Reshaping a nanobody against a winged helix-turn-helix regulator, one step at a time

The target is a winged helix-turn-helix transcriptional regulator from Jatrophihabitans, possibly shown here as just one domain; proteins of this family typically bind DNA. Both the structures and the binding outcomes described below are computed, not measured.

Target sequence: MTSPTRDSTTDRPLAELFTLIGRRWTLRILWELRERTLSFNDLRRAVGGMSQSVLVTRLTELFGAGLVADVAGGYRLTPDGESLAREIGHLDAWAARWATDR

The binder is a nanobody, a single antibody domain that reaches its target mainly through three loops, CDR1, CDR2 and CDR3. Residues are numbered sequentially along each chain as shown.

Starting binder: QVQLQESGGGLVQAGGSLRLSCAASGYTFSFLMMGWYRQAPGKEREFVAAIFSSGTKAYADSVKGRFTISRDNAKNTVYLQMNSLKPEDTAVYYCAAAVRREYLEWYWGQGTQVTVSS

Structure prediction before any mutation:
């Protein structure tokens, strides 16, 4: 056995990812941070409708997941975060085609 | 088990200053986040300020420019310097910290009262 006991969430990486990105605002935060650094207040304005408390919570979750880092001047995606945002972009393109070609 | 202890609250006249401290114990490594929230009577708890593991800071709009968060990593302590205090700043101030174990875990202090008189 190469691993200790794992819960069902750990055994299903996609389900774990969906739990993370399924939280309200998380996908929008990842999207707004593509290829740029935003301050706390600029990020809150870019997403819109999100309380400061919720933004702190979402950023803390994303730091823990290794998808966002805090840097001088604010917040940016890590390499893993940028890779995930690209995959979301492919899904977005798929959804646009699906909606048009139904 | 992480324990957070606030200190430094009290009564102060409008325009005055206070410095809050929050000492963390029961955990020997860095936090993802440490910060301050406050709750006035009859209102929801609201965010005030946070400092993240790299030292990046975030502030609520209502306190930006008046409050400064800082950290002493050697003492596992976070501070909130509150200047130009207003009666609207009257609240119980809570220290908060987030730790990544298997899951993200949040810890809260018991709170310290800040009262700003006219």
């Amino acid at each position: 056995m190469t691993s200790p006991t794992r819960d069902s969430t750990t055994d299903r990486p996609l389900a774990e990812l969906f739990t993370l990105i399924g939280r309200r605002w998380t996908l929008r935060i990842l999207w707004e941070l593509r290829e740029r650094t935003l301050s706390f207040n600029d990020l809150r304005r870019a997403v819109g409708g999100m309380s400061q408390s919720v933004l702190v919570t979402r950023l803390t979750e994303l730091f823990g997941a290794g998808l966002v880092a805090d840097v001088a001047g604010g917040y940016r995606l890590t390499p893993d975060g940028e890779s995930l945002a690209r995959e979301i972009g492919h899904l977005d393109a798929w959804a646009a085609r699906w909606a048009t070609d139904r | 088990q992480v324990q957070l202890q606030e200190s430094g609250g009290g009564l102060v006249q409008a325009g005055g200053s206070l410095r809050l401290s929050c000492a963390a114990s029961g955990y020997t490594f860095s936090f993802l986040m440490m910060g301050w929230y406050r709750q006035a009577p009859g209102k929801e708890r609201e965010f005030v300020a946070a400092i993240f593991s790299s030292g990046t800071k975030a502030y609520a709009d209502s306190v930006k420019g008046r409050f400064t968060i800082s950290r002493d990593n050697a003492k596992n302590t976070v501070y909130l310097q509150m200047n130009s205090l207003k009666p609207e700043d009257t609240a119980v101030y809570y220290c908060a910290a987030a730790v990544r174990r298997e899951y993200l875990e949040w810890y809260w202090g018991q709170g310290t009262q800040v009262t700003v008189s006219s």

In the starting model, the nanobody sits on helical surface of the target, with CDR2 reaching over to a strand and loop region. Binder Phe52, in CDR2, rests against the target's Phe63 and Tyr75, while binder Ser54 and Thr56 hydrogen-bond to the target's Asp70. Binder Leu32 in CDR1 and Leu104 and Trp106 in CDR3 cover the helix around the target's Thr60. At the other edge, binder Ala58 and framework Phe47 meet the target's Phe40, and framework Asp61 forms a salt bridge with the target's Arg44. Each step below makes one or more swaps in the current lead, which at first is this starting design.

Quick pass on p.Lys57Pro, in CDR2: it is predicted to help binding by a large margin, so Pro57 is carried forward. Lysine is long and positively charged; proline is compact and uncharged. Yet both come only marginally near the target's Tyr75, and the one recorded gain is next door, where binder Phe52 now also touches the target's Asp70. Those contacts do not explain so large an effect.

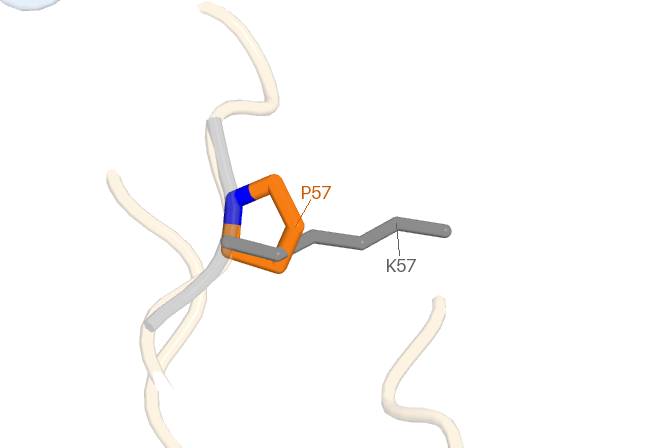
Close-up of p.Lys57Pro, old side chain gray and new one orange; no target residue, which would be blue, is close enough to be drawn. Each close-up shows one of several predicted models, with close polar atoms joined by dashes; the discussion ignores those that don't recur across predictions.

The p.Ser53Pro/p.Ser54Gly/p.Val99Ile/p.Leu104Val variant is a drop: it is predicted to bind the target worse, and the current lead stays. Pro53 gains contact with the target's Phe63, but Gly54 gives up the serine side chain's hydrogen bonds to Asp70 and keeps only a backbone one. Val104 still reaches the target's Thr60 and Glu61, and residue 99 has no steady contact either way. Elsewhere, binder Leu32 loses Phe63 and binder Trp106 loses Thr60. Thinner hydrophobic cover may contribute, but four swaps made together cannot be told apart.

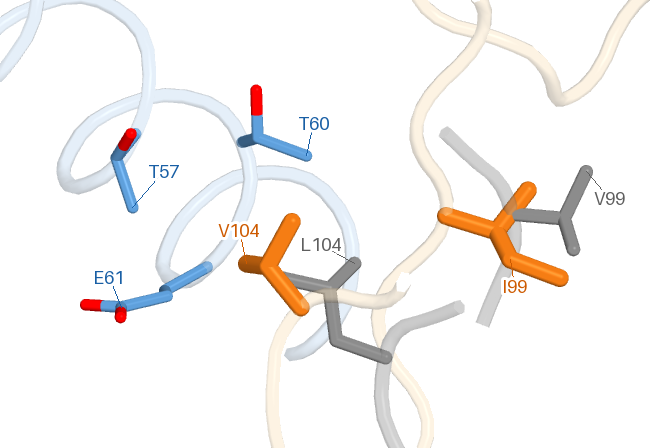
Close-up of p.Leu104Val and p.Val99Ile, with the old binder laid onto the new pose, near the target's Thr57, Thr60 and Glu61.

Note on p.Ser54Gly, in CDR2, now made alone: predicted binding goes up, and Gly54 joins the current lead. The serine side chain's hydrogen bonds to the target's Asp70 disappear, as does the contact between binder Phe52 and Asp70. The backbone of residue 54 keeps its hydrogen bond to Asp70, and the backbone of neighboring Gly55 adds another. Glycine's small size may let this stretch of loop settle closer to Asp70. The result also suggests that this swap alone did not sink the previous combination.

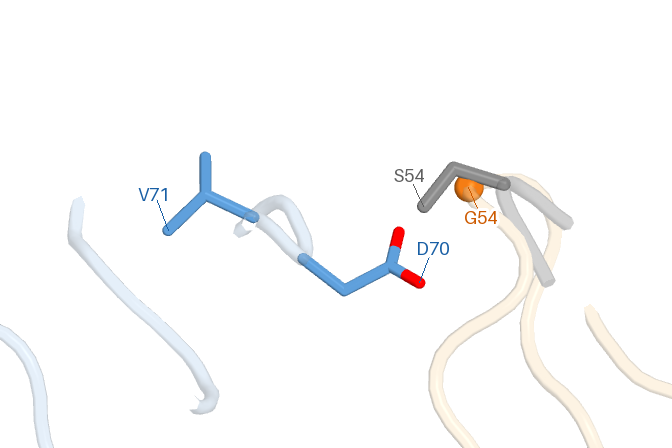
Close-up of p.Ser54Gly near the target's Asp70 and Val71.

p.Leu104Phe in the binder, in CDR3, is expected to lower affinity for the target, so Leu104 stays. In the current lead, Leu104 rests against the target's Glu61. Phe104 keeps that contact and adds Gly64, so the contact list alone would not foretell a loss. The bulkier aromatic ring may simply fit less comfortably here, a reminder that more contacts do not guarantee a better predicted interface.

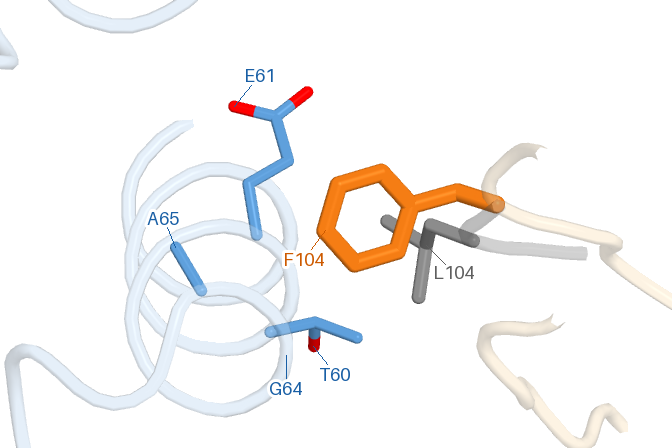
Close-up of p.Leu104Phe near the target's Thr60, Glu61, Gly64 and Ala65.

It seems that p.Phe29Gly, when placed in the current lead, is inconsequential for predicted binding, and Phe29 is kept. This CDR1 position has no steady contact with the target before or after, which fits the flat result even though the swap removes a whole aromatic side chain. It says nothing about whether the nanobody itself would fold as well without that ring.

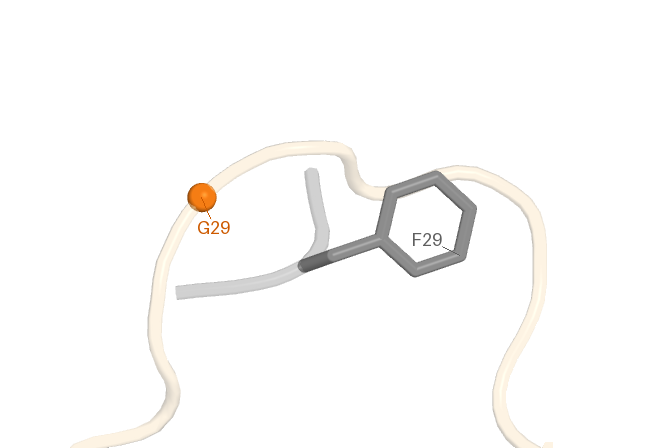
Close-up of p.Phe29Gly; no target residue is close enough to be drawn.

Quick pass on p.Glu102Arg, in CDR3: it seems binding-neutral in the predictions, and the current lead is unchanged. The swap reverses a charge, which could matter greatly beside a charged partner. Here neither glutamate nor arginine makes a steady contact with the target, so the charge probably has little to act on.

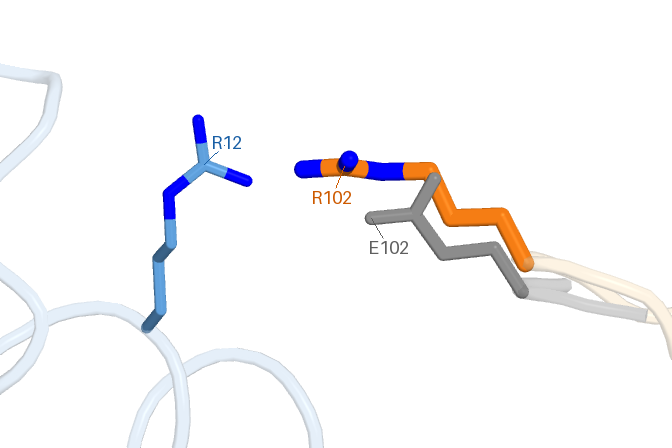
Close-up of p.Glu102Arg near the target's Arg12.

The p.Ala58Trp variant, in CDR2, is a drop: it is predicted to bind the target far worse, and Ala58 remains. Alanine lies against the target's Phe40, a small side chain beside a large aromatic one. With Trp58, the model no longer settles on a placement that can be trusted, so its contacts cannot be compared. Tryptophan is probably too bulky for the space that alanine occupies.

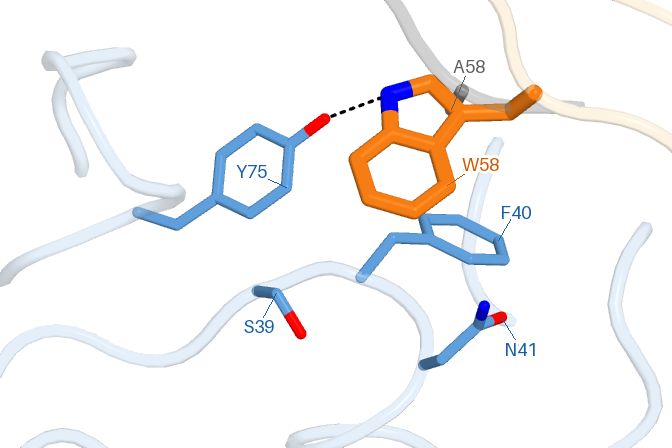
Close-up of p.Ala58Trp near the target's Ser39, Phe40, Asn41 and Tyr75.

Note on p.Tyr59Val, in CDR2: predicted binding stays put, and Tyr59 is retained. The backbone of Tyr59 hydrogen-bonds to the target's Gln52; with Val59 that bond is gone and only a marginal approach remains. Meanwhile, binder Asp61 comes to rest against the same glutamine. This may offset the loss, leaving Gln52 engaged by a neighbor.

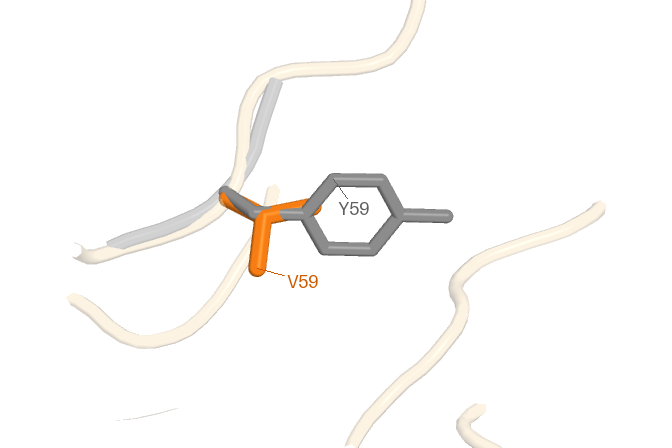
Close-up of p.Tyr59Val; no target residue is close enough to be drawn.

p.Phe52Ser in the binder, in CDR2, is expected to lower affinity for the target by a large margin, so Phe52 stays. In the current lead, this phenylalanine touches the target's Leu59, Thr60, Phe63 and Tyr75, a largely hydrophobic and aromatic group. Ser52 leaves the model without a dependable placement. Serine is small and polar, and likely cannot replace the greasy surface that the ring supplies.

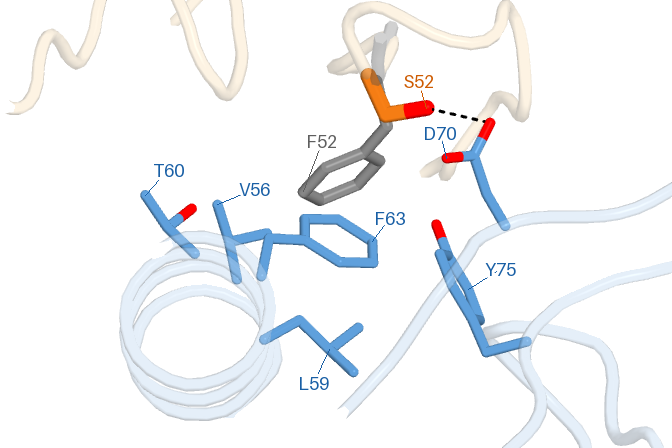
Close-up of p.Phe52Ser near the target's Val56, Leu59, Thr60, Phe63, Asp70 and Tyr75.

It seems that p.Phe52Tyr/p.Gly55Leu/p.Tyr59Ile/p.Ala98Gln, when placed in the current lead, is highly unfavorable to predicted binding, and none of it is kept. Many contacts actually grow: Tyr52 keeps phenylalanine's neighbors and adds hydrogen bonds to Thr60 and the backbone of Val56, Leu55 reaches Asp70 and Val71, and Gln98 hydrogen-bonds to Thr60. Against that, binder Thr56 loses its hydrogen bond to and contact with Asp70, Asp61 loses its hydrogen bond to Gln52, and Ile59 no longer makes the backbone bond there. Lost polar contacts may matter, but no single swap can be blamed.

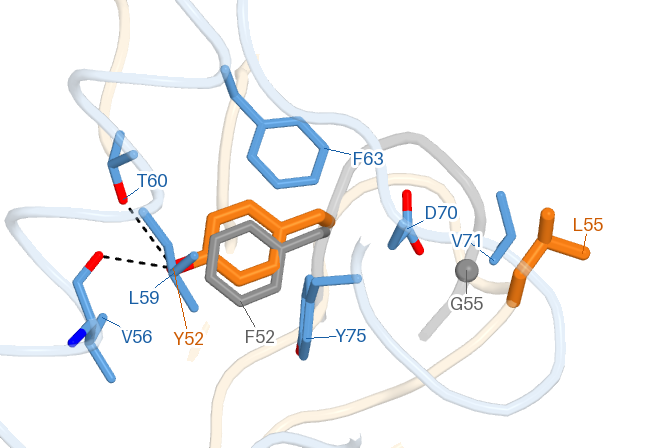
Close-up of p.Phe52Tyr and p.Gly55Leu near the target's Val56, Leu59, Thr60, Phe63, Asp70, Val71 and Tyr75.

Quick pass on p.Ala50Asp, in CDR2: it is predicted to hurt binding badly, and Ala50 stays. Alanine sits only at the edge of contact with the target's Val56, yet Asp50 leaves no reliable placement to inspect. A negative charge is probably unwelcome beside a hydrophobic valine, where small, neutral alanine passes without trouble.

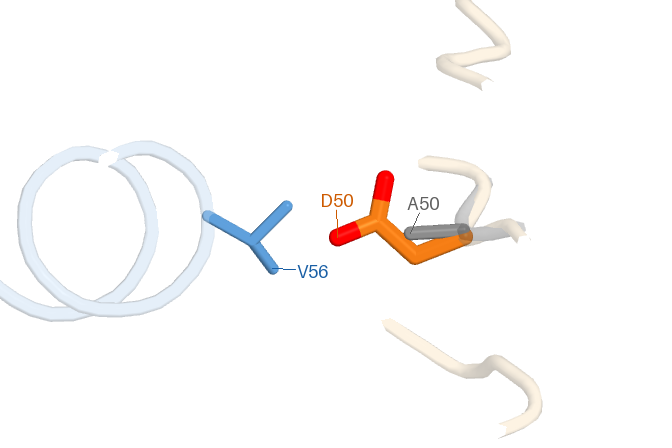
Close-up of p.Ala50Asp, with the variant laid onto the earlier design's pose, near the target's Val56.

The p.Ser30Thr/p.Phe31Tyr/p.Ser53Ile/p.Pro57Thr variant is a keeper: it is predicted to bind the target better, and all four swaps enter the current lead. Thr30 and Tyr31, in CDR1, have no steady contact with the target, and Thr57 stays as marginal to Tyr75 as proline was. The clearest local change is Ile53, which now rests against the target's Phe63, as a hydrophobic side chain might. Binder Thr56 also gains a hydrogen bond to Tyr75, while Phe52 loses Leu59. The gain belongs to the combination, since no swap is tested alone.

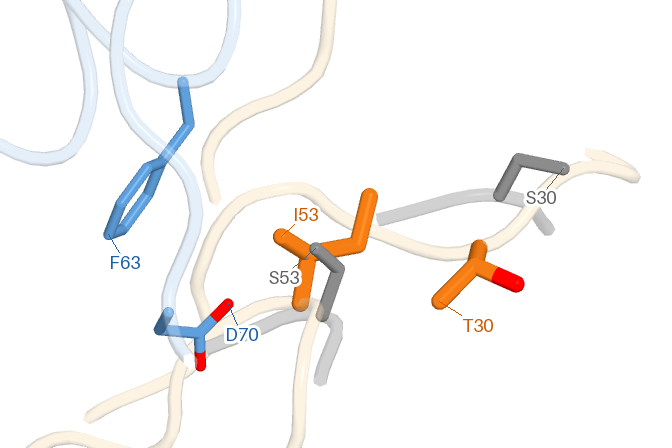
Close-up of p.Ser53Ile and p.Ser30Thr near the target's Phe63 and Asp70.

Note on p.Arg100Lys, in CDR3: predicted binding stays put, so Arg100 remains. Lysine keeps the positive charge and turns a marginal approach to the target's Gly64 and Ala65 into firmer contact with Gly64, including a hydrogen bond to its backbone. Binder Phe52 regains Leu59, but Leu32 loses Thr60 and Ile53 loses Phe63. These gains and losses may roughly cancel.

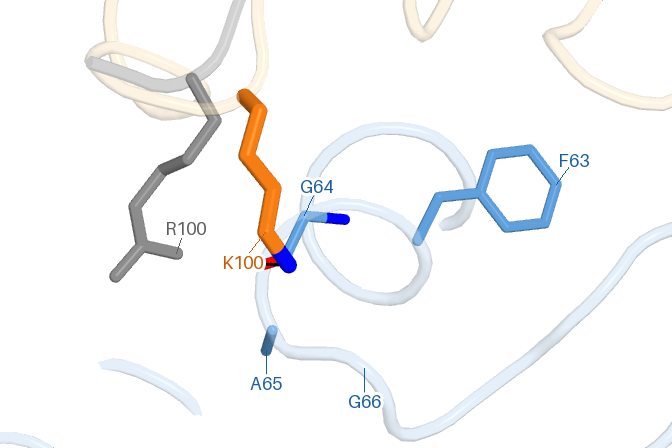
Close-up of p.Arg100Lys near the target's Phe63, Gly64, Ala65 and Gly66.

p.Gly54Lys in the binder, in CDR2, is expected to lower affinity for the target, and Gly54 stays. Placing a positive charge near the target's Asp70 sounds attractive, and Lys54 does touch Asp70 while keeping the backbone hydrogen bond. No salt bridge appears, however. Binder Ile53 loses Phe63, Met33 loses Thr60, and Thr56 trades its hydrogen bond to Tyr75 for one to the backbone of Val71. The long side chain may disturb a loop that glycine leaves uncrowded.

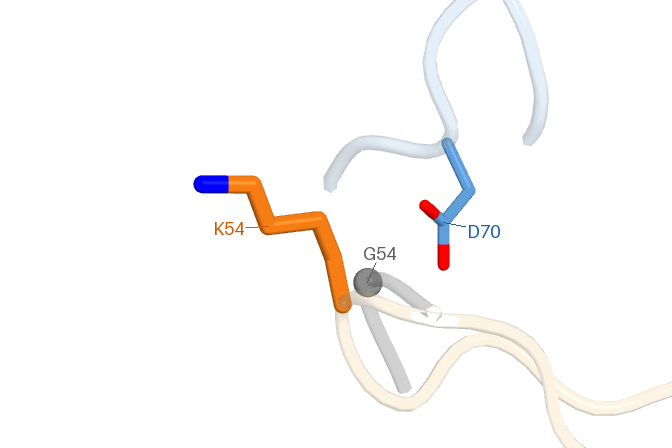
Close-up of p.Gly54Lys near the target's Asp70.

It seems that p.Leu32Ile/p.Phe52Tyr/p.Ile53Thr/p.Arg100Phe, when placed in the current lead, is highly unfavorable to predicted binding, and the lead is unchanged. The whole pose shifts. Ile32 keeps Phe63 but loses Thr60 and Gly64, and Thr53 gives up Phe63 for a marginal approach to Asp70. Tyr52 gains Thr60 and a hydrogen bond to the backbone of Val56, while Phe100 gains Gly64. Reduced hydrophobic cover from CDR1 and residue 53 may play a part, but the four swaps cannot be separated.

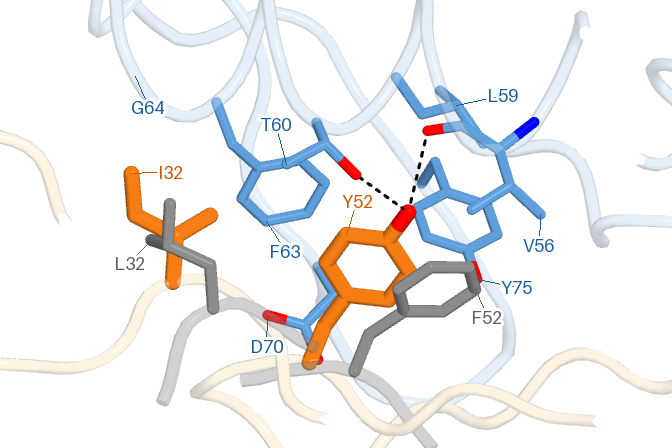
Close-up of p.Phe52Tyr and p.Leu32Ile near the target's Val56, Leu59, Thr60, Phe63, Gly64, Asp70 and Tyr75.

Quick pass on p.Phe52Lys, in CDR2: it is predicted to hurt binding by a large margin, so Phe52 remains. In the current lead, the ring touches the target's Val56, Phe63 and Tyr75. With Lys52, the model again offers no placement worth reading closely. A charged, flexible chain is probably a poor substitute for an aromatic ring among these mostly hydrophobic neighbors.

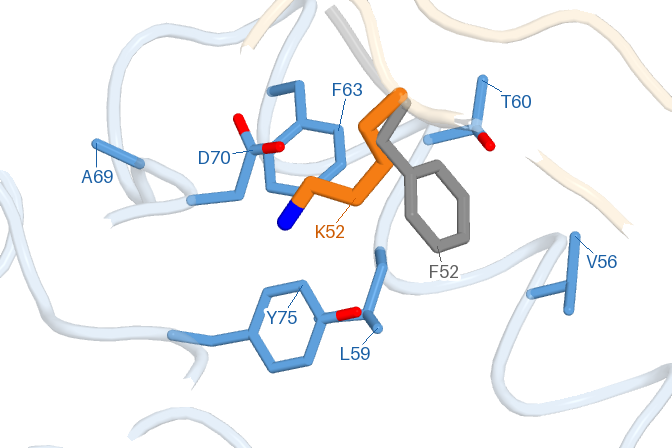
Close-up of p.Phe52Lys, with the variant laid onto the earlier design's pose, near the target's Val56, Leu59, Thr60, Phe63, Ala69, Asp70 and Tyr75.

The p.Ala98Tyr variant, in CDR3, is a drop: it is predicted to bind the target far worse, and Ala98 stays. Alanine only skirts the target's Thr60, whereas Tyr98 rests firmly against it. In exchange, binder Leu32 loses all three of its contacts, Thr60, Phe63 and Gly64. The large ring probably crowds out the leucine, and the small gains by binder Phe52 at Leu59 and Leu104 at Gly64 do not make up for it.

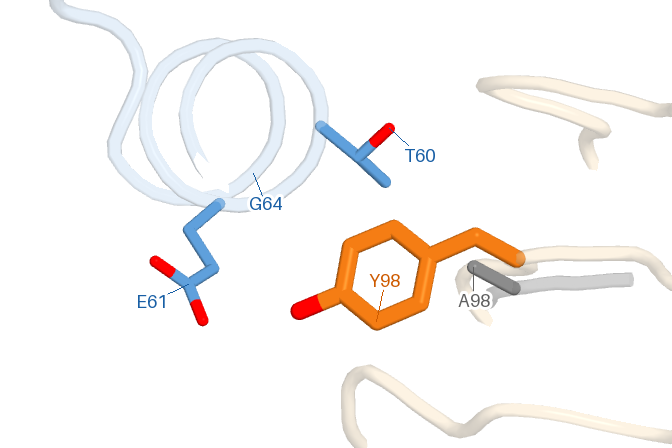
Close-up of p.Ala98Tyr near the target's Thr60, Glu61 and Gly64.

The best design overall is therefore the lead that carries Thr30, Tyr31, Ile53, Gly54 and Thr57. It is predicted to bind far better than the starting design, and its modelled interface is a confident one.

Final binder: QVQLQESGGGLVQAGGSLRLSCAASGYTFTYLMMGWYRQAPGKEREFVAAIFIGGTTAYADSVKGRFTISRDNAKNTVYLQMNSLKPEDTAVYYCAAAVRREYLEWYWGQGTQVTVSS

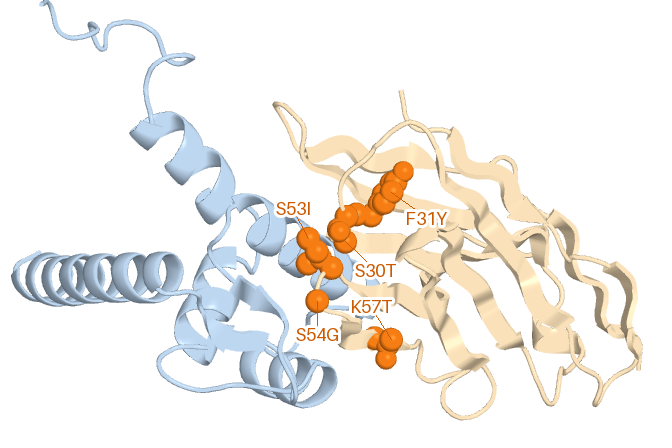
The whole final complex, target pale blue and binder pale orange, with the side chains that differ from the starting design shown as orange spheres.

What does this target want from a binder? The predictions favor an aromatic, hydrophobic anchor at binder position 52, facing the target's Val56, Phe63 and Tyr75. Phenylalanine serves there, while serine and lysine each fail badly alone; tyrosine appears only in losing combinations, so its own effect is open. Beside it, isoleucine at 53 looks promising against Phe63, though it arrived with other swaps.

Near the target's Asp70, the predictions favor glycine at 54 over both serine and lysine, with the loop backbone making the hydrogen bonds. At 57, proline is much better than lysine, and threonine is at least acceptable within a winning combination. Binder Thr56, which bonds to Asp70 and Tyr75, and Asp61, which pairs with Arg44, look worth keeping, although neither is tested directly.

Small side chains suit positions 50, 58 and 98: aspartate, tryptophan and tyrosine, respectively, are each strongly disfavored there. Leucine at 104 is preferred to phenylalanine, and leucine at 32 gives useful cover over Thr60, Phe63 and Gly64, though its replacement is tried only in company. Positions 29, 59, 100 and 102 tolerate the single swaps tried, so they offer freedom more than affinity. Above all, avoid bulk in tight spots and charge or lost hydrophobic surface at the center, and do not take an added contact as proof of a better binder.